# Reading a nanobody interface on a DUF7344 protein

The target is a DUF7344 domain-containing protein from Halegenticoccus, and the sequence here may be just one domain of it. The site is mostly helical, mixing nonpolar side chains with polar and charged ones.

Target sequence: MAAENSELSGRDEVNDVSELLSNPRRQYVVEALDASDGDSVELAALVDDVRELEAADSGGVTDDRTAVALELHHVHLPKLADIGVATYDADRKRVTPDRTRVADLLRAAKEAYRLLSSDA

Starting nanobody: EVQLQASGGGFVQPGGSLRLSCAASGSTSSIQFIGWFRQAPGKEREFVSAIRGSSSSSSYYADSVKGRFTISRDNSKNTVYLQMNSLRAEDTATYYCAPLYWNDDLDFYGYWGQGTQVTVSS

This is the structural model for those sequences.
Amino acid sequence: MAAENSELSGRDEVNDVSELLSNPRRQYVVEALDASDGDSVELAALVDDVRELEAADSGGVTDDRTAVALELHHVHLPKLADIGVATYDADRKRVTPDRTRVADLLRAAKEAYRLLSSDA
Amino acid sequence: EVQLQASGGGFVQPGGSLRLSCAASGSTSSIQFIGWFRQAPGKEREFVSAIRGSSSSSSYYADSVKGRFTISRDNSKNTVYLQMNSLRAEDTATYYCAPLYWNDDLDFYGYWGQGTQVTVSS
């Protein structure tokens, strides 16, 4: 079961990294999932974690809880589920990350960012 | 207290465009977001787009419509618009606009106005 996911990841990795890099908030969501504990994460906790990460990088500037919650619930978590990085139970507002996939995606995104920055 | 009225739906061919309007009666200054949702027959209502109800211009889109739909606000007319381009058969639905609120219980509260029908068919 884990081997089947690894067979598909190589071809889709460039697309997955592109989707992650295209939206800074989605990057923070994946970062927060990587740092989280347990089998699943509540949406409310993830919203607070993402806001904290954004504020740390923006000198205290971030959207309010409603704005972040709206975008995570309707946009980012469904997209992360589509690319297989997590599952999102929208009714229970609970996220179950695939922690190996999350860690691999973050590593690939950091390497892509490093290469793009050195070429510029 | 705020009443939102969606309008502008119609029949259009694939690839066509429509502009929906969400007119507010009353003040929208206390509303966090004004959002568009849609519901096709036999399906659950789904998020389309939202724009902040205050002076901020923050806007958000479902992935399925991003790049094709644009939400905007005209404060002088107290109206939110949804410009829908490159329409597809899958966009056929009743479209609703609603004020959106979030509380600490993680519930989005919205009072659904009357919807407007969009039909995309050749």

Residues are numbered sequentially along each chain, without an antibody numbering scheme, and every mutation is in the nanobody. All structures and outcomes are computed, and none has experimental confirmation. Each variant is built on and compared with the current lead, initially the starting nanobody.

## 1. Ala50→Val

If I may ask, does Ala50→Val weaken the hold on the target?

Prediction: Yes, the hold is greatly reduced.

Ala50, in CDR2, rests against target Leu70. With valine, no reliable binding arrangement emerges, suggesting that this spot has no room for a branched side chain.

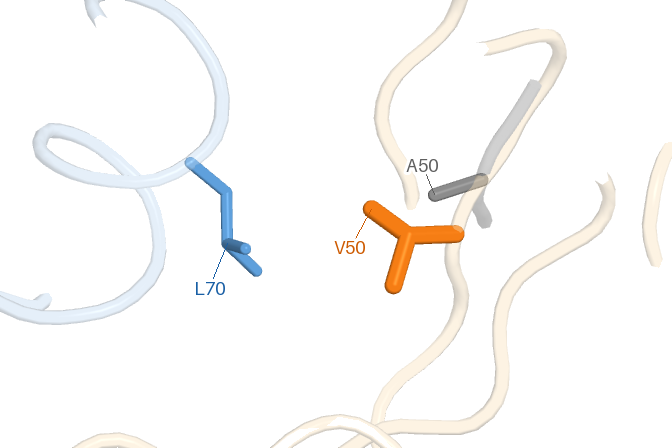
Ala50→Val beside target Leu70, with the old side chain gray, the new one orange and target residues blue. Only one of the repeated predictions is pictured each time, with dashes for its possible hydrogen bonds; only those that persist from model to model count as bonds in the text.

## 2. Phe33→Leu and Ala50→Val

How does Phe33→Leu with Ala50→Val look for binding?

Prediction: Poor; binding deteriorates sharply.

Phe33, in CDR1, covers target Thr66, Ala67 and Leu70. The smaller leucine does not rescue valine at 50, and the complex is again uncertain. Since valine alone does comparable damage, we cannot judge leucine separately.

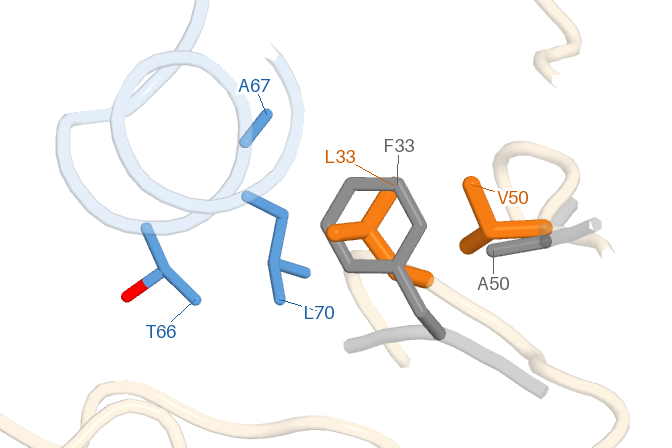
Phe33→Leu and Ala50→Val with target Thr66, Ala67 and Leu70.

## 3. Phe33→Ser

What does Phe33→Ser do to the interaction?

Prediction: It loosens the interaction greatly.

The nanobody no longer settles convincingly on the target. Small, polar serine probably cannot replace the broad ring lying over target Thr66, Ala67 and Leu70.

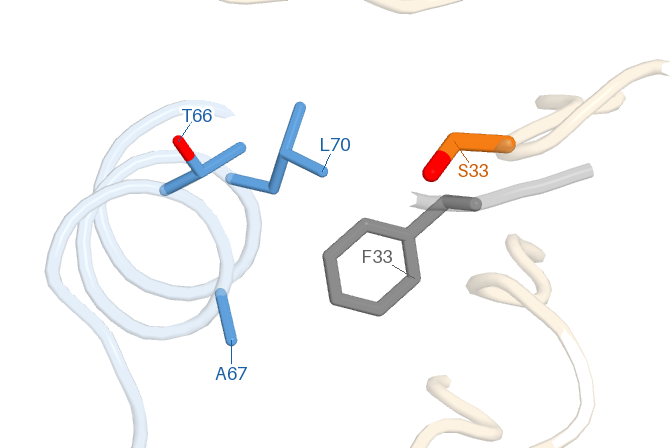
Phe33→Ser with target Thr66, Ala67 and Leu70.

## 4. Phe108→Trp

Does Phe108→Trp cost us anything in binding?

Prediction: No real cost; binding holds.

Phe108, in CDR3, has no steady contact in this lead, whereas tryptophan reaches target His73 and His74. Binder Trp102 gains target Leu43, but binder Asp63 and Leu106 stop resting against target Lys79 and Lys93, respectively. Gains and losses seem to cancel, and we keep the starting design.

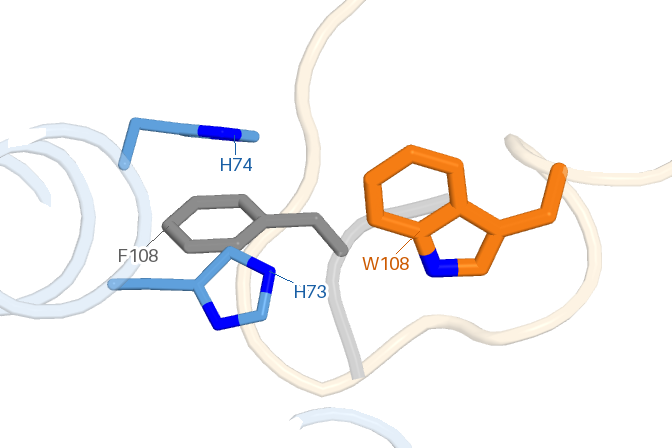
Phe108→Trp with target His73 and His74, the old binder laid onto the new pose.

## 5. Ser55→Gly and Trp102→Ile

May I ask whether Ser55→Gly with Trp102→Ile reduces the hold?

Prediction: No, the hold becomes much firmer.

Position 55, in CDR2, makes no steady contact either way. In CDR3, Trp102 touches target Thr66 and Ala69, while isoleucine touches Thr66 and Leu70. Binder Asp104 gains a backbone hydrogen bond to target Arg65, and binder Leu106 leaves target Lys93 for Val47 and Arg65. Binder Gln32 loses its packing against target Thr66.

The smaller side chain may let CDR3 settle closer, but neither mutation is tested alone, so they share the credit. This variant becomes the current lead.

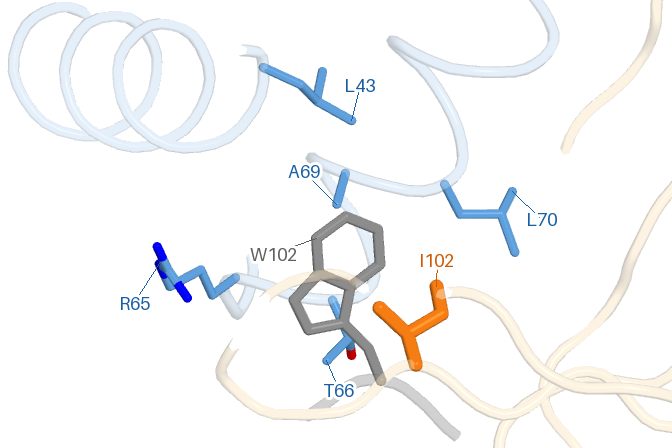
Trp102→Ile with target Leu43, Arg65, Thr66, Ala69 and Leu70.

## 6. Phe33→Tyr

How does Phe33→Tyr look for binding?

Prediction: Poor; binding falls a long way.

Tyrosine keeps the CDR1 contacts with target Thr66, Ala67 and Leu70, while target Leu70 loses binder Tyr60 and gains binder Leu100. That hardly explains so large a drop. Perhaps the added hydroxyl is buried without a partner.

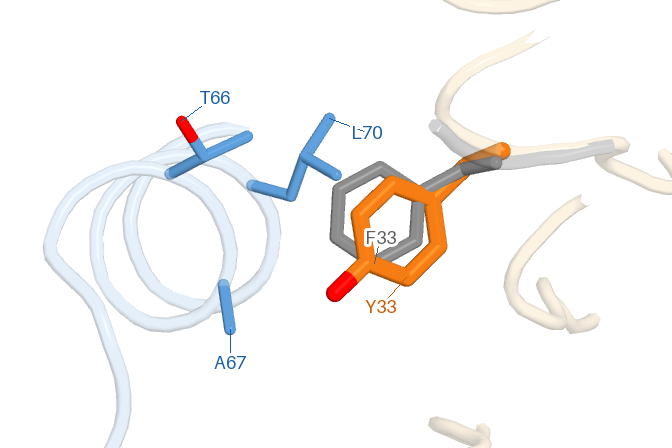
Phe33→Tyr with target Thr66, Ala67 and Leu70.

## 7. Phe108→Asn

What does Phe108→Asn do to the interaction?

Prediction: It loosens the interaction.

In the current lead, Phe108 nestles among target Leu43, Ala69, Leu70 and His73. Asparagine holds none of them. Binder Asp104 loses its hydrogen bond, and binder Leu106 slips from target Ala44 and Val47 to Lys93, suggesting that the ring helps anchor CDR3.

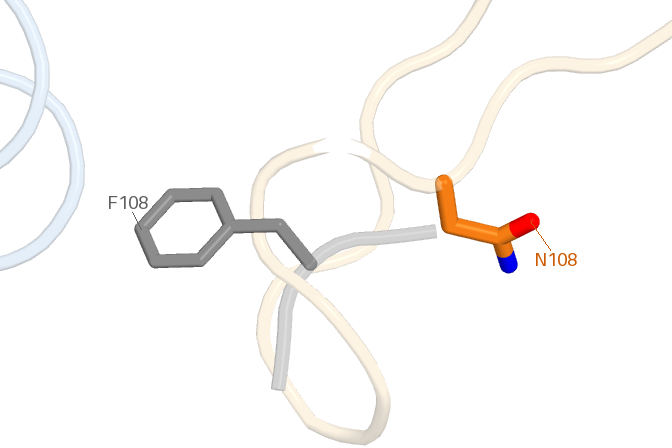
Phe108→Asn, the old binder laid onto the new pose, with no target residue near enough to draw.

## 8. Phe33→Gln and Asp104→Tyr

Does Phe33→Gln with Asp104→Tyr cost us anything?

Prediction: Yes, a great deal of binding is lost.

No dependable complex is found. The pair replaces both the CDR1 ring over target Thr66, Ala67 and Leu70 and the CDR3 residue bonded to target Arg65. Earlier results make position 33 the suspect, but the effects are not separated.

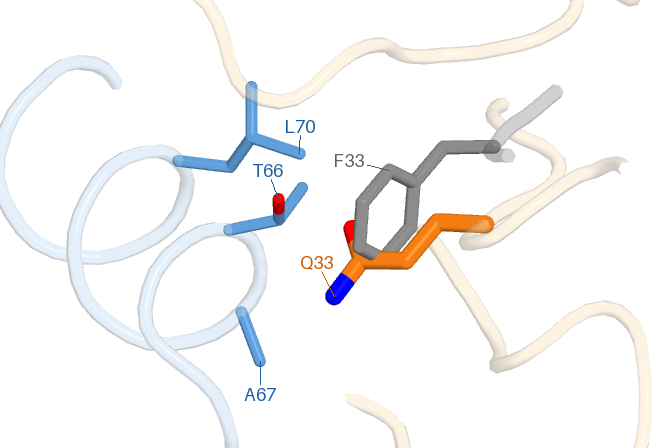
Phe33→Gln with target Thr66, Ala67 and Leu70.

## 9. Asp104→Thr

If you don't mind the question, does Asp104→Thr reduce the hold?

Prediction: No, the hold is essentially unaffected.

Threonine keeps the backbone hydrogen bond to target Arg65. A main-chain bond can survive a side-chain swap, and the negative charge appears dispensable here. The current lead keeps aspartate.

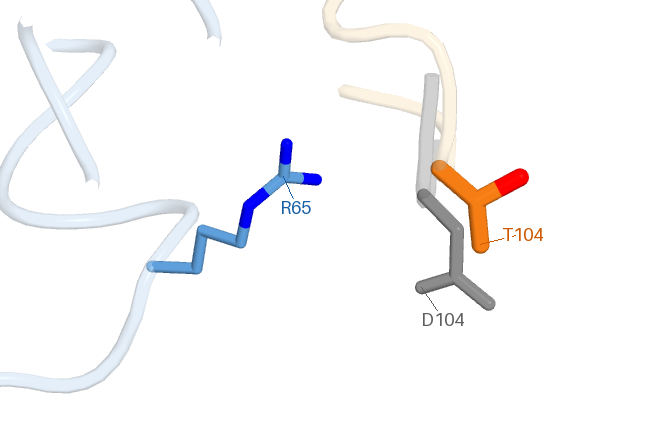
Asp104→Thr with target Arg65.

## 10. Phe33→His and Phe108→Tyr

How does Phe33→His with Phe108→Tyr look for binding?

Prediction: Poor; binding deteriorates severely.

Both phenylalanines border target Leu70 in the current lead, and with their replacements the binding mode is unresolved. More polar rings may suit this greasy patch badly, though we cannot divide the blame.

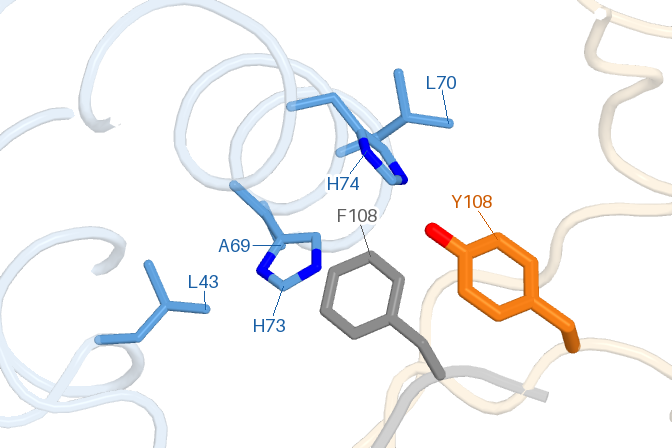
Phe108→Tyr with target Leu43, Ala69, Leu70, His73 and His74, the variant laid onto the earlier design's pose.

## 11. Gly110→Ile

What does Gly110→Ile do to the interaction?

Prediction: It tightens the interaction.

Gly110, in CDR3, has no steady contact, and isoleucine only grazes target His74. Elsewhere, binder Gln32 gains packing and a hydrogen bond with target Thr66, and binder Leu100 meets target Leu70, although binder Asp107 loses a salt bridge to target Lys93. The benefit may be indirect, since replacing flexible glycine can steady a loop. This becomes the current lead.

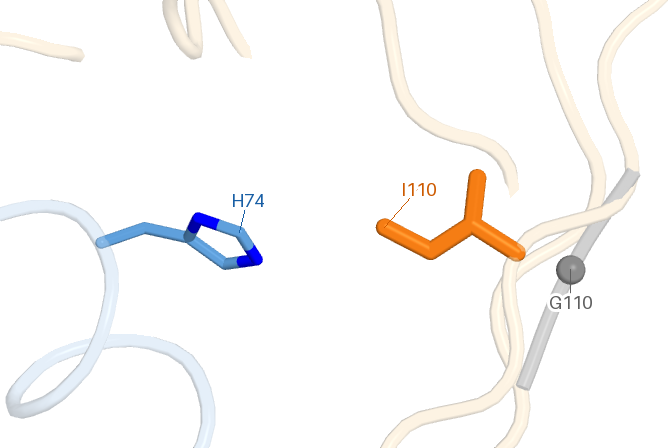
Gly110→Ile with target His74.

## 12. Ser29→Asp

Does Ser29→Asp cost us anything in binding?

Prediction: No; binding stays about level.

Neither side chain at this CDR1 position engages the target steadily, which probably explains the tolerance. Binder Tyr60 gains target Ala67, while binder Gln32 loses its hydrogen bond to target Thr66. The current lead stands.

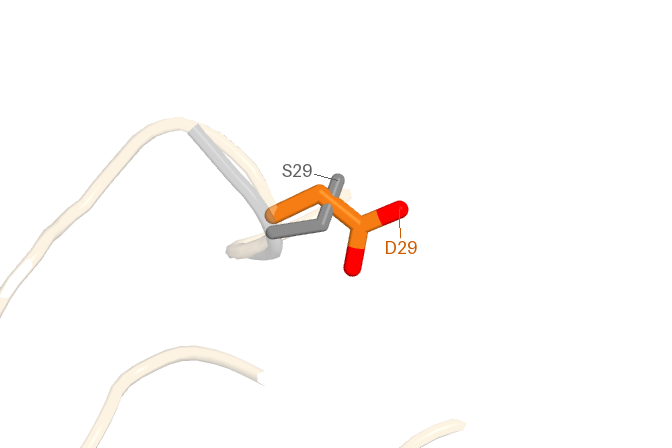
Ser29→Asp, with no target residue near enough to draw.

## 13. Phe108→His

Might I ask whether Phe108→His weakens the hold?

Prediction: Yes, the hold is much reduced.

Phe108 now touches target Ala69, Leu70, His73, His74 and Lys93, and histidine keeps none of these. Binder Phe47 and Leu100 also leave target Leu70, and binder Gln32 loses its hydrogen bond. A ring alone seems insufficient when it is smaller and more polar.

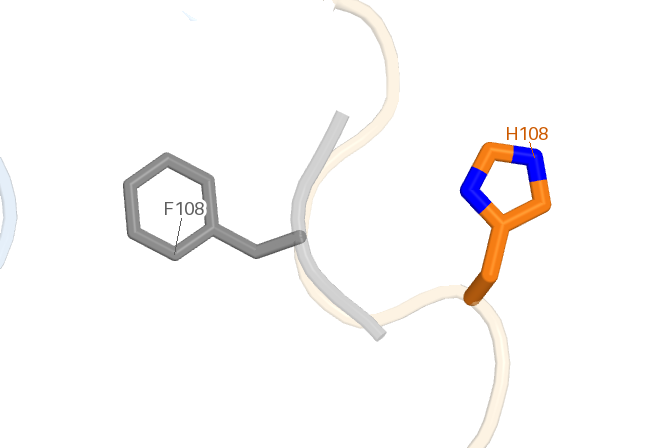
Phe108→His, the old binder laid onto the new pose, with no target residue near enough to draw.

## 14. Phe108→Ser

How does Phe108→Ser look for binding?

Prediction: Poor; binding drops steeply.

Serine gives up the same ring contacts. Binder Leu100 leaves target Leu70, and the hydrogen bonds from binder Gln32 and Asp104 disappear. As with asparagine and histidine, removing nonpolar bulk seems to unsettle other parts of the interface.

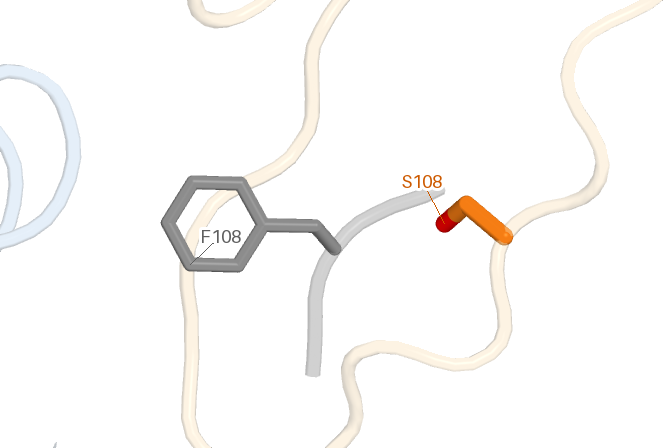
Phe108→Ser, the old binder laid onto the new pose, with no target residue near enough to draw.

## 15. Asn103→Ser

What does Asn103→Ser do to the interaction?

Prediction: Nothing notable; the interaction holds.

This CDR3 position makes no steady contact with either residue. Binder Leu106 gains target Leu43, and binder Gln32 again loses its hydrogen bond, which therefore looks expendable. We keep the current lead.

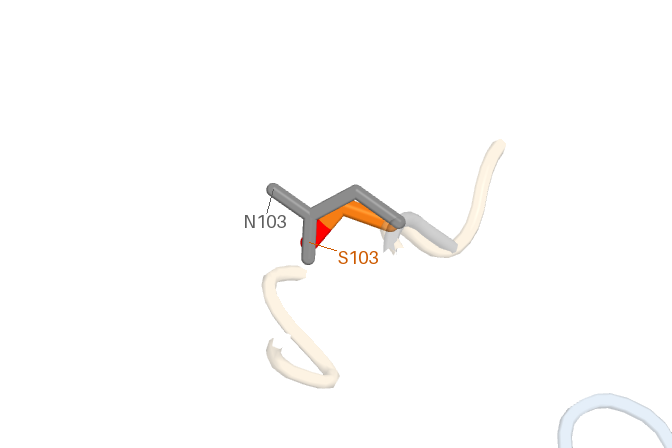
Asn103→Ser, with no target residue near enough to draw.

## 16. Gln32→Val and Leu100→Met

Does Gln32→Val with Leu100→Met cost us anything?

Prediction: Yes, binding is lost.

In CDR1, valine still touches target Thr66 but cannot form glutamine's hydrogen bond. In CDR3, methionine keeps target Leu70 and adds His74, while binder Ile102 loses target Leu70. Binder Arg52, Tyr60 and Asp107 gain contacts with target Thr66, Ala67 and Lys93, respectively. These changes do not clearly explain the decline or single out either mutation.

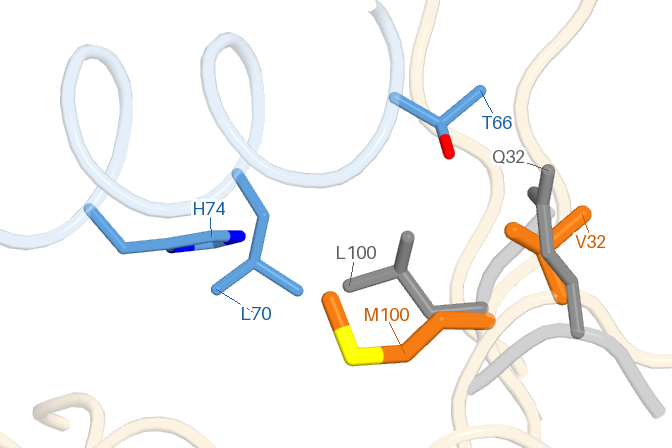
Leu100→Met and Gln32→Val with target Thr66, Leu70 and His74.

## 17. Leu100→Ala and Leu106→Pro

May I ask if Leu100→Ala with Leu106→Pro reduces the hold?

Prediction: Yes, the hold is far weaker.

Alanine trades contact with target Leu70 for a backbone hydrogen bond to His74. Proline abandons leucine's patch of target Ala44, Val47, Arg65 and Ala69 for His73 and Lys93. Binder Phe47, Ile102 and Asp104 also lose contacts, though Tyr60 gains target Ala67. Together, the mutations probably reshape CDR3 and strip away useful nonpolar surface.

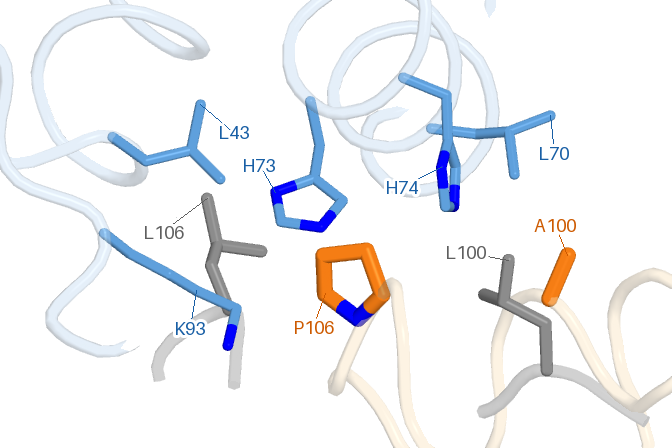
Leu106→Pro and Leu100→Ala with target Leu43, Leu70, His73, His74 and Lys93, the old binder laid onto the new pose.

## 18. Gln32→Tyr and Phe33→Leu

How does Gln32→Tyr with Phe33→Leu look for binding?

Prediction: Poor; binding deteriorates greatly.

Both original CDR1 residues meet target Thr66, with Phe33 also covering Ala67 and Leu70, and the variant finds no trustworthy fit. Losing that ring is a plausible cause, but tyrosine may contribute.

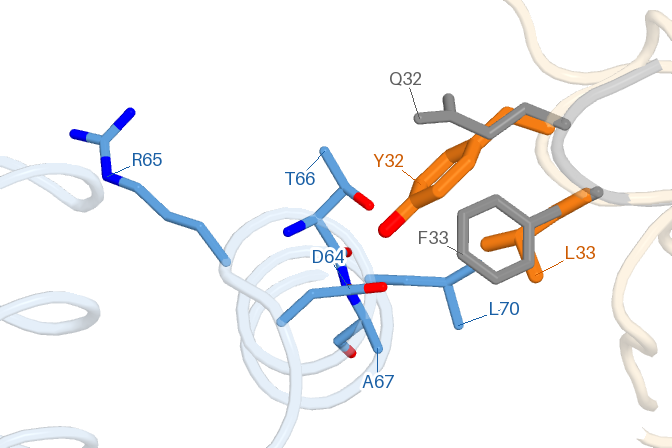
Gln32→Tyr and Phe33→Leu with target Asp64, Arg65, Thr66, Ala67 and Leu70, the variant laid onto the earlier design's pose.

## What this target wants

The best design is variant 11, carrying Ser55→Gly, Trp102→Ile and Gly110→Ile. Its modelled interface is confident, and its predicted binding is far better than the starting nanobody's.

Final nanobody: EVQLQASGGGFVQPGGSLRLSCAASGSTSSIQFIGWFRQAPGKEREFVSAIRGSGSSSSYYADSVKGRFTISRDNSKNTVYLQMNSLRAEDTATYYCAPLYINDDLDFYIYWGQGTQVTVSS

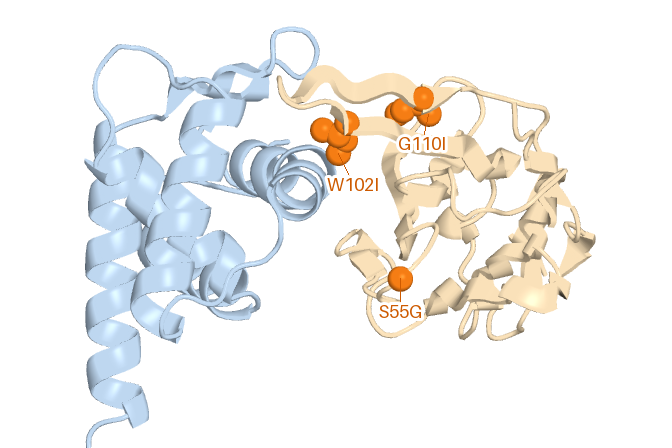
The whole final complex, target pale blue and binder pale orange, with side chains that differ from the start as orange spheres.

The predictions favor a close-fitting, nonpolar surround for target Leu70: phenylalanine at binder positions 33 and 108, small alanine at 50, leucine at 100 and isoleucine at 102, the last supported only together with Gly55. Binder Leu106 extends this surface toward target Val47, and isoleucine is preferred to glycine at 110.

The framework contributes too, though its positions are untested. Binder Phe37 and Phe47 meet target His74, and binder Phe47 and Tyr60 border target Leu70. Binder Arg52, in CDR2, forms a salt bridge with target Asp64, as framework Asp63 does with target Arg26, despite the like charge of target Glu19 nearby. Binder positions 29, 103 and 104 tolerate the small polar or charged swaps tested individually.

Above all, the predictions favor leaving Phe33 untouched, avoiding extra bulk at 50, and keeping smaller, polar side chains out of position 108.